Designing a minibinder against streptococcal SecB

This site on SecB, a preprotein translocase subunit from Streptococcus, mixes oily and polar chemistry. Nonpolar side chains from helices and strands lie beside amides, hydroxyls and charges, so a binder must cover the former without stranding the latter away from water.

Target sequence: MDDYRAKITFSNYMVTELHYEQNSNYDFDAEKLDVDFNIKSKVQISQTNAAVSLSVICGREDNSECPFIIRVSLMGIFEYEGNIKSEEAKSLLTTNAIAILFPYLRSLVSDISGKSNIYPQYRLPLINVVAMLKENDDIEVIDIDE

The starting binder has 80 residues and meets the site mainly through two helices: GNPPPFGYDYSEEEIEAMAELAVINYLPLEKFLEDGVIDEEVFESFGAPLIAAYAHDFSPEAREEFLEAFERKLEEARRR

Backbone model:
Amino acid sequence: MDDYRAKITFSNYMVTELHYEQNSNYDFDAEKLDVDFNIKSKVQISQTNAAVSLSVICGREDNSECPFIIRVSLMGIFEYEGNIKSEEAKSLLTTNAIAILFPYLRSLVSDISGKSNIYPQYRLPLINVVAMLKENDDIEVIDIDE
Amino acid sequence: GNPPPFGYDYSEEEIEAMAELAVINYLPLEKFLEDGVIDEEVFESFGAPLIAAYAHDFSPEAREEFLEAFERKLEEARRR
């Protein structure tokens, strides 16, 4: 086995989408802001690694109390070749990868919403994101074995 | 990455919640290591990044508070 196992690091994630736009349907006379969010994940699993994406859409264009639309997507690649002895461990590591990506997703949403220079910074709630995604059936698993 | 600008003023309650979320995912990794299901290299490739992720935008003071809460909550969870 060569040295690439020492290179399995969290830094193997990337931002695949970072988008902010104002909502042209926003009513500037609205008394409060109403920004909802939807998170989803896609997991591509092989025998030796997982590619895990985590994505959020904040806001809806048809909501006149919503001042903006934000989309953020991250992808991480996680390797487990030769050191994982069960399918339960593979499942745990892929859901762990989702948990690792969530704080970065949350931070990016806060950062980009804070750049509006007019609206309050929007922050995703602190949640058990894995449990929520499972409850909502929002994890798409694609098995890429051979 | 640089820490975010001043203005991220995490409350003690938020820091405690983030520590709890980190423990929920960290403890099962630790158990799999103890059971020999994964090795130390796999454990460190997920465990350390998990802790780093939850504290990545903390001030030095908030990071110290987070680590103290994390260690306390992890010990409590181990006893369950």
């Amino acid at each position: 086995m060569d040295d690439y196992r020492a290179k399995i690091t969290f830094s193997n994630y990337m931002v695949t989408e970072l988008h902010y736009e104002q909502n042209s349907n926003y009513d500037f006379d609205a008394e409060k802001l109403d920004v909802d969010f939807n998170i989803k994940s896609k997991v591509q699993i092989s025998q030796t690694n997982a590619a895990v994406s985590l994505s959020v859409i904040c806001g809806r264009e048809d909501n006149s109390e919503c001042p903006f639309i934000i989309r953020v997507s991250l992808m991480g690649i996680f390797e487990y070749e030769g050191n994982i002895k069960s399918e339960e461990a593979k499942s745990l590591l892929t859901t762990n990868a989702i948990a690792i990506l969530f704080p970065y997703l949350r931070s990016l949403v806060s950062d980009i919403s804070g750049k509006s220079n007019i609206y309050p910074q929007y922050r995703l709630p602190l949640i058990n994101v894995v449990a929520m995604l499972k409850e909502n059936d929002d994890i798409e698993v694609i098995d890429i074995d051979e | 990455g640089n820490p975010p600008p001043f203005g991220y003023d995490y409350s003690e309650e938020e820091i405690e919640a983030m520590a709890e979320l980190a423990v929920i995912n960290y403890l099962p990794l630790e158990k799999f290591l103890e059971d020999g299901v994964i090795d130390e290299e796999v454990f460190e490739s997920f465990g350390a990044p998990l802790i780093a992720a939850y504290a990545h935008d903390f001030s030095p003071e908030a990071r110290e508070e987070f680590l103290e809460a994390f260690e306390r909550k992890l010990e409590e969870a181990r006893r369950r």

All structures and effects here come from comparing computer predictions, not from measurement. Each variant is made from, and judged against, the best design so far, called the template. Substitutions always refer to the binder.

1. F32V+I38K+L50W gives a large predicted loss. In helix 2, L50 lies against target A99 and I100; tryptophan also reaches target N96, but the binder shifts, losing the S45 hydrogen bond to the backbone of target I8 and the contact of F46 with target F78. V32 still touches target L92, and loop position 38 stays out of steady contact. The bulky indole may displace the helix, though the three substitutions cannot be separated.

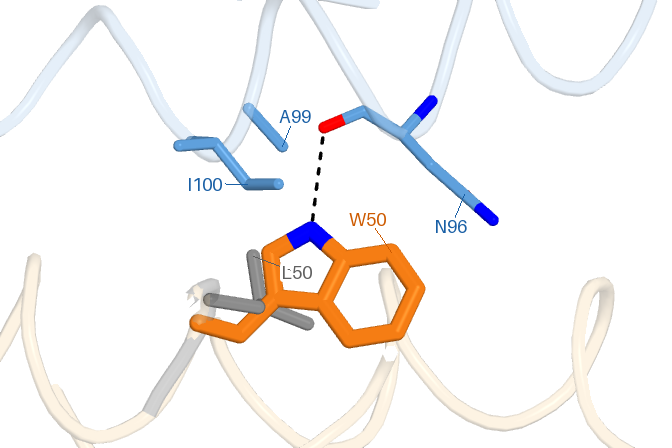
L50W beside target N96, A99 and I100, with the old side chain in gray, the new one in orange and target residues in blue. Only one of the repeated predictions is pictured each time, with dashes for its possible hydrogen bonds; the text follows the consensus of the predictions, so the two can differ.

2. Y8H leaves predicted binding essentially unchanged. This loop tyrosine only grazes target S107, S110, D111 and Q121, while histidine settles against target S110. One polar ring seems to serve about as well as the other, and the template stays.

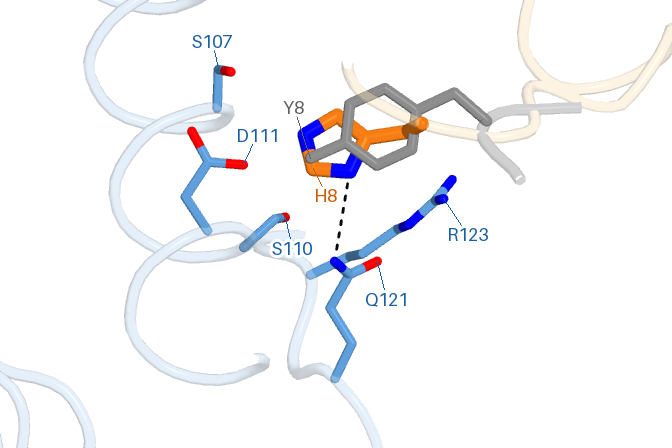
Y8H with target S107, S110, D111, Q121 and R123.

3. V37E is expected to be a stronger binder. The loop valine has no steady target contact, and the glutamate lies near target E88, a like charge that should repel it. The contacts do not explain the gain. V37E enters the template.

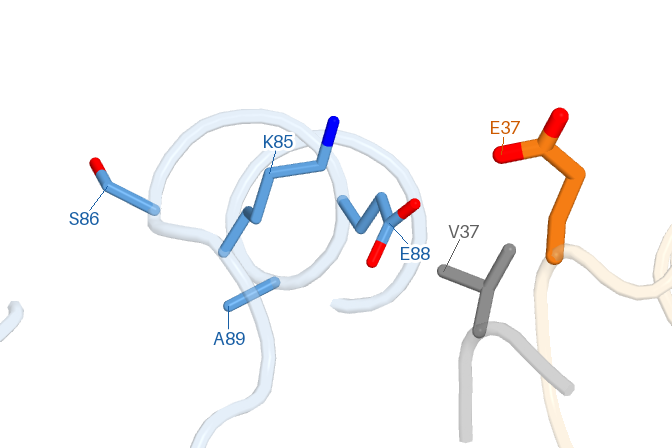
V37E with target K85, S86, E88 and A89.

4. A52E makes no appreciable predicted difference. Both side chains merely brush target Y104 from helix 2, so the added charge probably stays in water. Elsewhere, a hydrogen bond that the template makes from Y8 to target R123 disappears without evident cost.

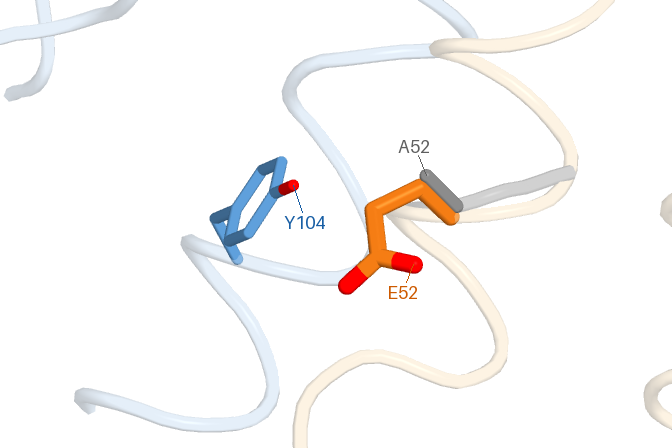
A52E next to target Y104.

5. Y8D+I24F+F46Y produces a predicted loss. Aspartate gives up the contacts of Y8 with target Q121 and R123, while F24 rests more fully on target N128. F46, in helix 2, sits among target I8, F78, L92, N96 and A97; tyrosine keeps part of that setting and hydrogen bonds to the backbone of target I8. The new bond may not repay the cost of burying a hydroxyl, but the lost loop contacts could equally be responsible.

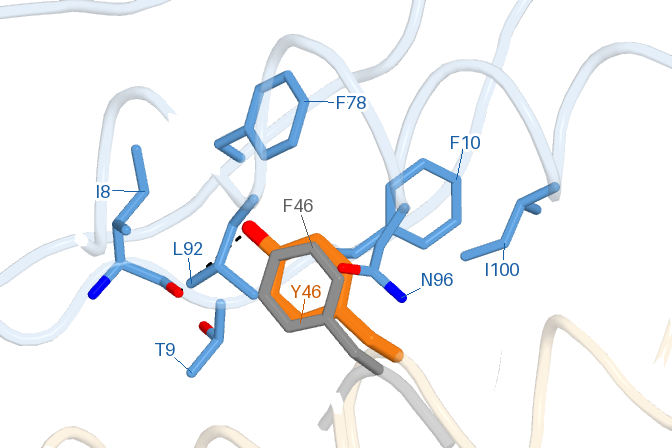
F46Y among target I8, T9, F10, F78, L92, N96 and I100.

6. F32I is predicted to bind about as well as the template. Phenylalanine packs against target L92 from helix 1, whereas isoleucine hardly reaches it. The aromatic contact apparently contributes little.

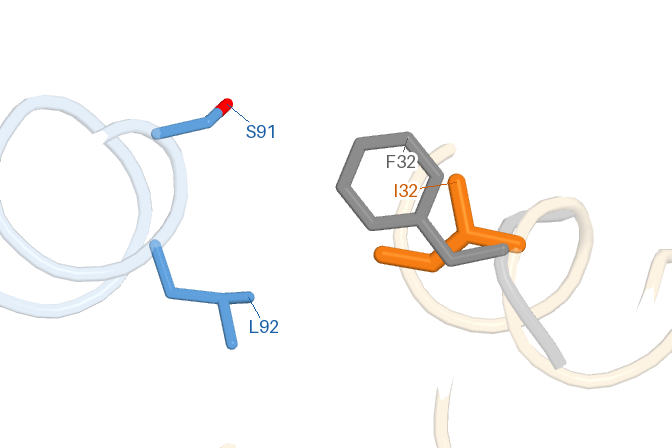
F32I near target S91 and L92.

7. N25S is neutral in the prediction. Serine drops this helix 1 position's contact with target A99 but keeps the hydrogen bond to target N96. That bond uses the binder's backbone, which probably explains why a shorter side chain will do.

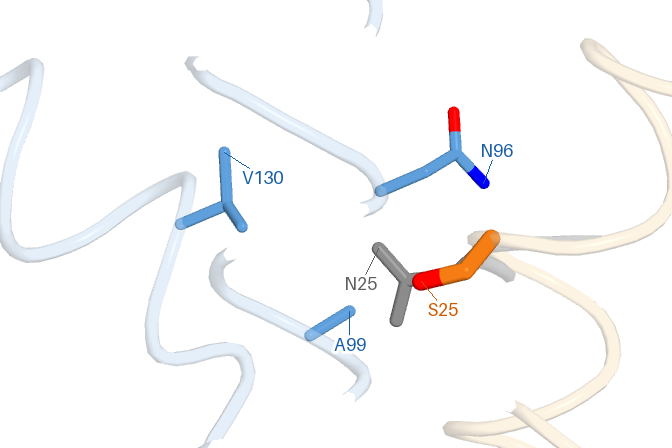
N25S with target N96, A99 and V130.

8. Y10F+L29E+E41R is expected to be a weaker binder. E41 in helix 2 forms a salt bridge with target K7; arginine breaks it and places a positive charge near target R5. E29 leans on target N96, and position 10 stays peripheral. Charge reversal is a plausible cause, although it is not tested alone and the contacts of Y8 with target Q121 and F32 with target L92 also go.

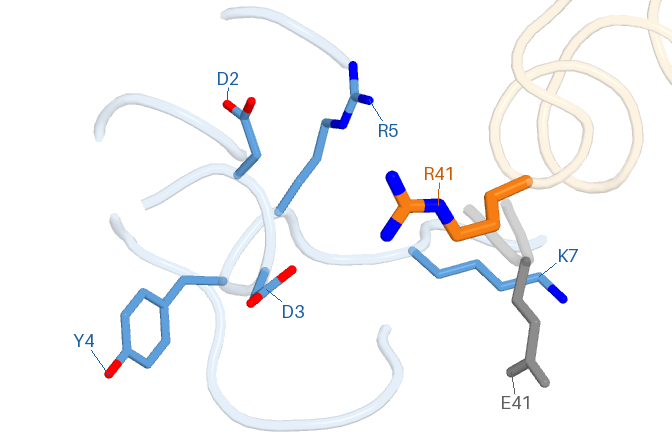
E41R with target D2, D3, Y4, R5 and K7.

9. With L21M+L29Y+D39Q, the result is a predicted loss. Methionine preserves the packing of L21 on target L126, I127 and N128, and loop position 39 makes no steady contact either way. Tyrosine presses on target L92 and N96, which L29 only skims. The binder moves, and E41 loses its salt bridge to target K7 while F46 leaves target F78.

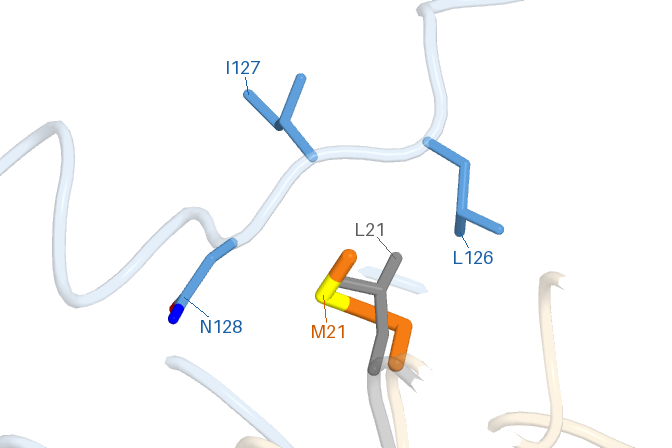
L21M against target L126, I127 and N128.

10. L29Y alone also brings a predicted loss. The ring packs on target L92 and L93, and the binder again shifts. P28 and F32 find new contacts, but Y8 separates from target R123. Tyrosine seems too large for this helix 1 position in the existing orientation, and could account for the previous result too.

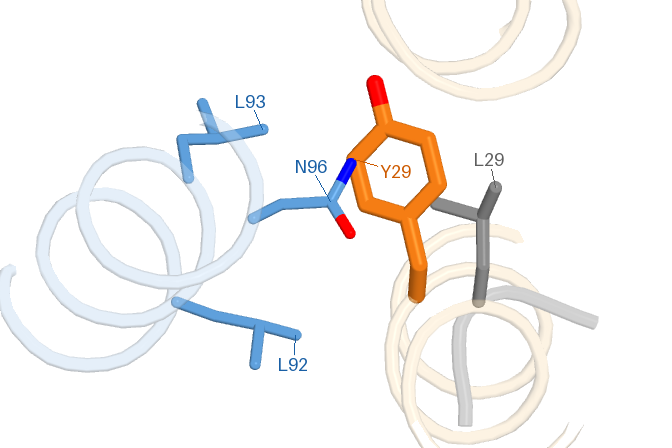
L29Y with target L92, L93 and N96.

11. L21F+A52L+A53V is expected to be a much weaker binder. The complex cannot be modelled with confidence, so the new contacts are unknown. In the template, L21 covers target L126, I127 and N128, A53 fits against target I100, P103 and Y104, and A52 is marginal. All three side chains grow, so crowding at 21 or 53 is a reasonable but unproven explanation.

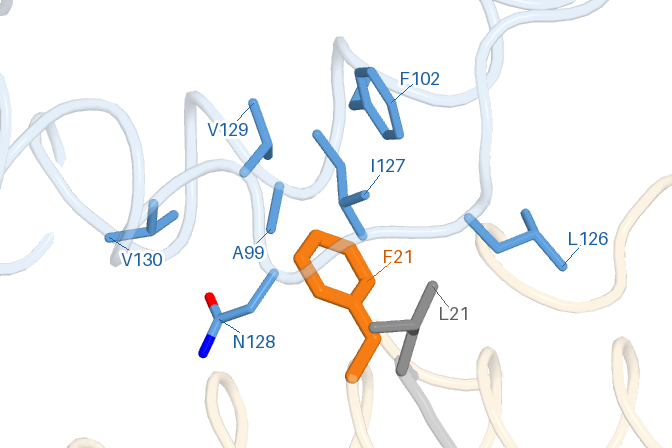
L21F with target A99, F102, L126, I127, N128, V129 and V130.

12. Y8F+E14D+S45R leads to a large predicted loss. F8 still packs on target Q121 and R123 but lacks the hydroxyl that bonds to the latter, and D14 retains the salt bridge of E14 to target R123. Arginine at 45 loses serine's hydrogen bond to the backbone of target I8, while nearby F46 and P49 lose contact with target A97 and I100, respectively. Since the Y8 bond was dispensable in variant 4, a long arginine disturbing helix 2 is the likelier suspect.

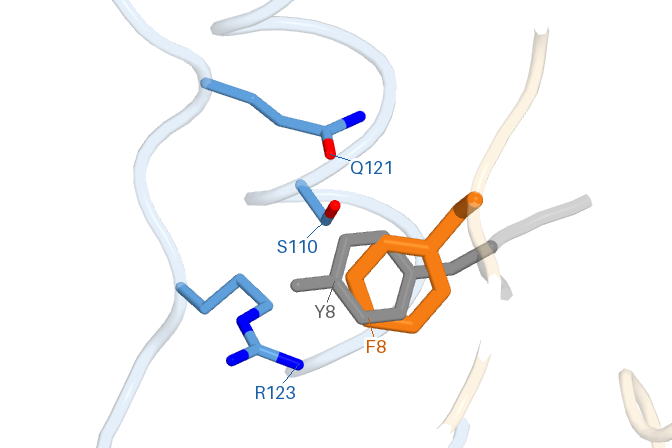
Y8F beside target S110, Q121 and R123.

13. E12D+P28S+F32K yields a predicted gain. Lysine trades the contact of F32 with target L92 for packing on target S91 and hydrogen bonds to target T95 and N96, polar groups that a phenyl ring cannot satisfy. S28 just reaches target N96, and position 12 stays off the interface. L29, I38 and F46 also pick up contacts, with target N96, L92 and I100 respectively. Lysine offers the clearest rationale, but removing a proline from helix 1 may help as well. All three substitutions join the template.

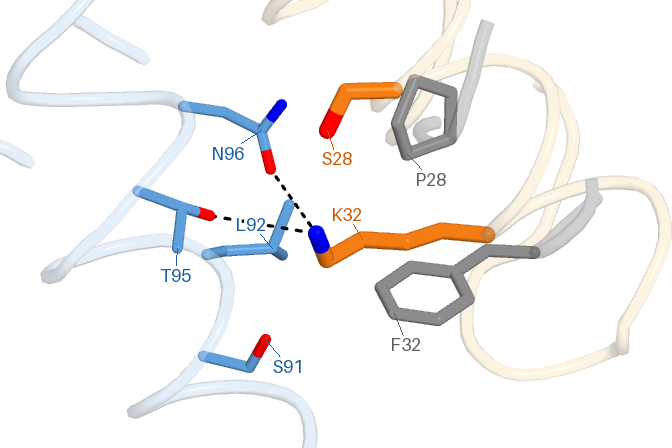
F32K and P28S with target S91, L92, T95 and N96.

14. P5M has no clear predicted effect. Neither side chain makes steady contact from this N-terminal loop position, so the added nonpolar surface has nothing to cover.

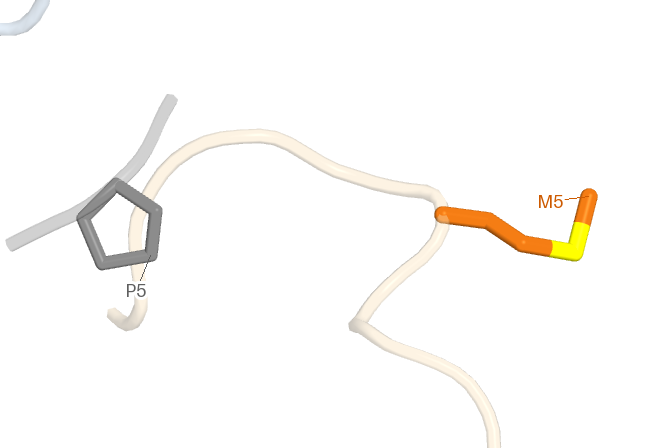
P5M, with the old binder laid onto the new pose and no target residue close enough to draw.

15. E37V+P49A comes out level with the template in predicted binding. Valine touches target E88, as the glutamate now does, and alanine keeps proline's contacts with target F10 and I100. S45 loses its hold on target I8 and T9. Either both substitutions matter little here or their effects cancel, and neither is retained.

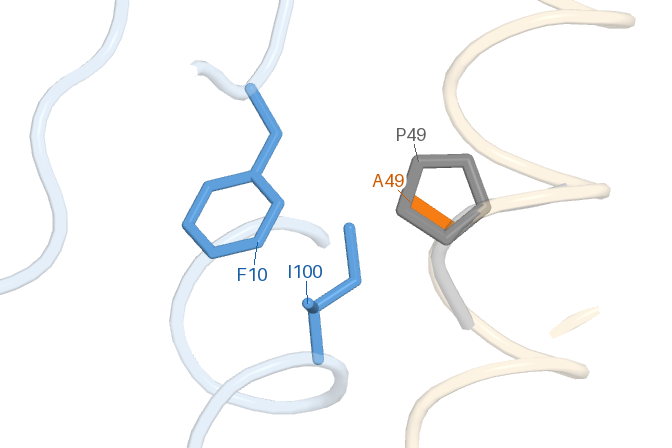
P49A against target F10 and I100.

16. For F6H+A52F, the prediction is again no real change. Loop position 6 stays clear of the target, and even phenylalanine at 52 only grazes target Y104. Together with A52E, this suggests that position 52 faces mostly outward.

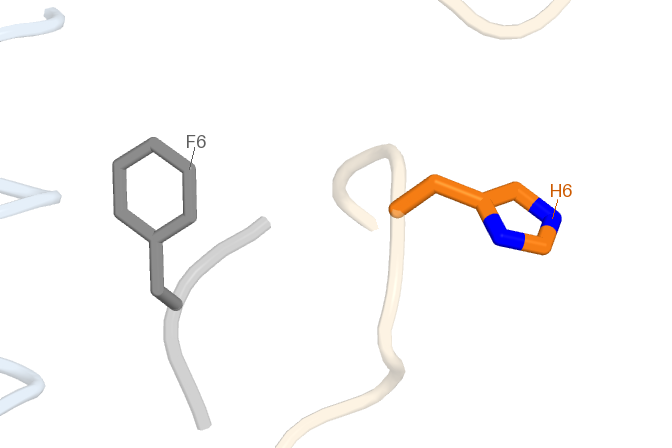
F6H, with the old binder superposed on the new pose and no target residue near enough to show.

17. V42I+F46H is expected to be a weaker binder. Isoleucine touches target K7 just as valine does. Histidine hydrogen bonds to the backbone of target I8 but withdraws from target N96, A97 and I100, and K32 loses its bond to target N96. As with F46Y, a more polar ring accompanies a loss, suggesting that this pocket prefers phenylalanine, though neither substitution is tested alone.

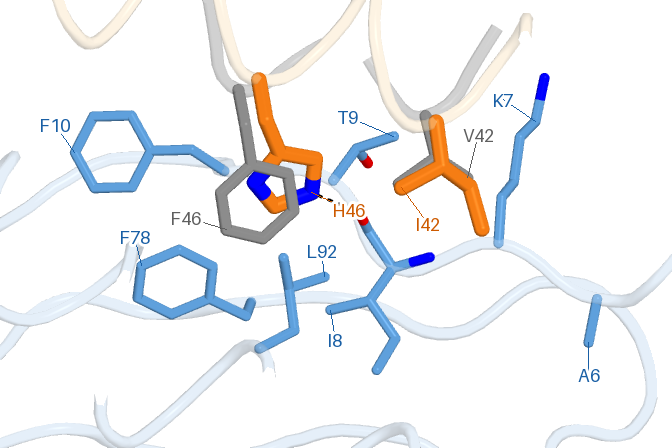
F46H and V42I with target A6, K7, I8, T9, F10, F78 and L92.

18. P49A+F58M delivers a predicted gain. Alanine again covers target F10 and I100, and may suit helix 2 better than proline; loop position 58 has no steady contact before or after. The N-terminal loop rearranges: G1 forms a backbone hydrogen bond with target G114, N2 bonds to target K115, and Y8 moves its packing from target Q121 and R123 to target S110. S45 loses its bond to target I8. P49A gave no gain alongside E37V, so the benefit may depend on F58M or on context. Both substitutions are kept.

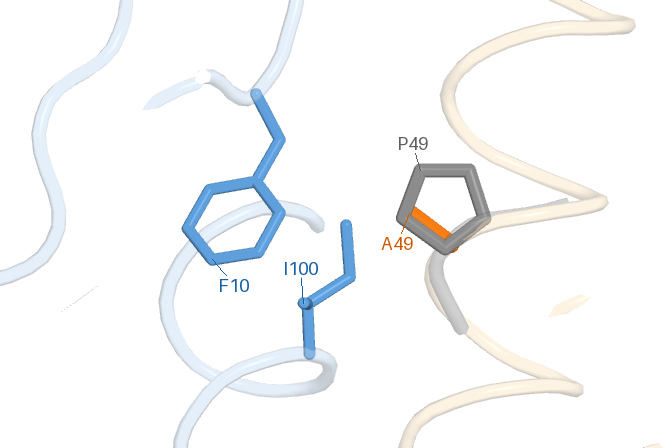
P49A with target F10 and I100.

The best design is variant 18, which carries E12D+P28S+F32K+V37E+P49A+F58M. Its interface is modelled with confidence, and it is expected to be a much stronger binder than the starting design.

Final sequence: GNPPPFGYDYSDEEIEAMAELAVINYLSLEKKLEDGEIDEEVFESFGAALIAAYAHDMSPEAREEFLEAFERKLEEARRR

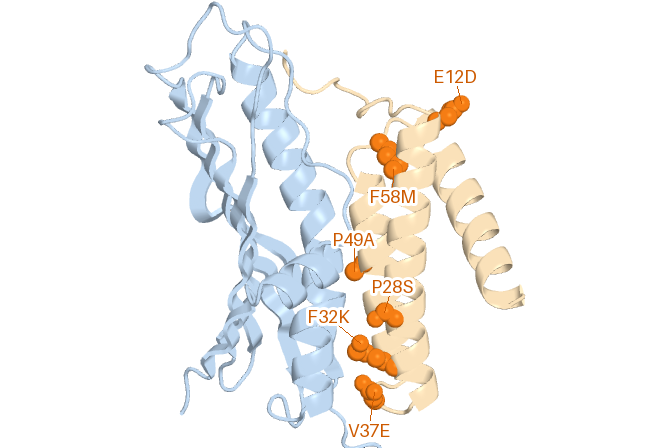
The final complex, with the target in pale blue, the binder in pale orange and side chains that differ from the start as orange spheres.

The predictions favor a closely fitted nonpolar core on helix 2: phenylalanine at 46 in the pocket around target F78 and I100, leucine at 50 against target A99 and I100, and alanine at 49 and 53 against target F10 and P103, respectively. From helix 1, M18 and L21 cover target L126, with L21 extending to target I127 and N128.

Around that core, the favored design matches polar groups. K32 and S28 hydrogen bond to target N96, with K32 also reaching target T95. Acidic residues at 39 and 41 pair with target K7, E14 pairs with target R123, and H56 and D57 bond to target S107. The N-terminal loop adds hydrogen bonds to target D111, G114 and K115. Positions 5, 6 and 52 appear tolerant.

The clearest thing to avoid is tyrosine at 29. On the weaker evidence of combined substitutions, the predictions also disfavor bulkier side chains at 21, 45, 50 and 53, polar rings at 46 and a positive charge at 41.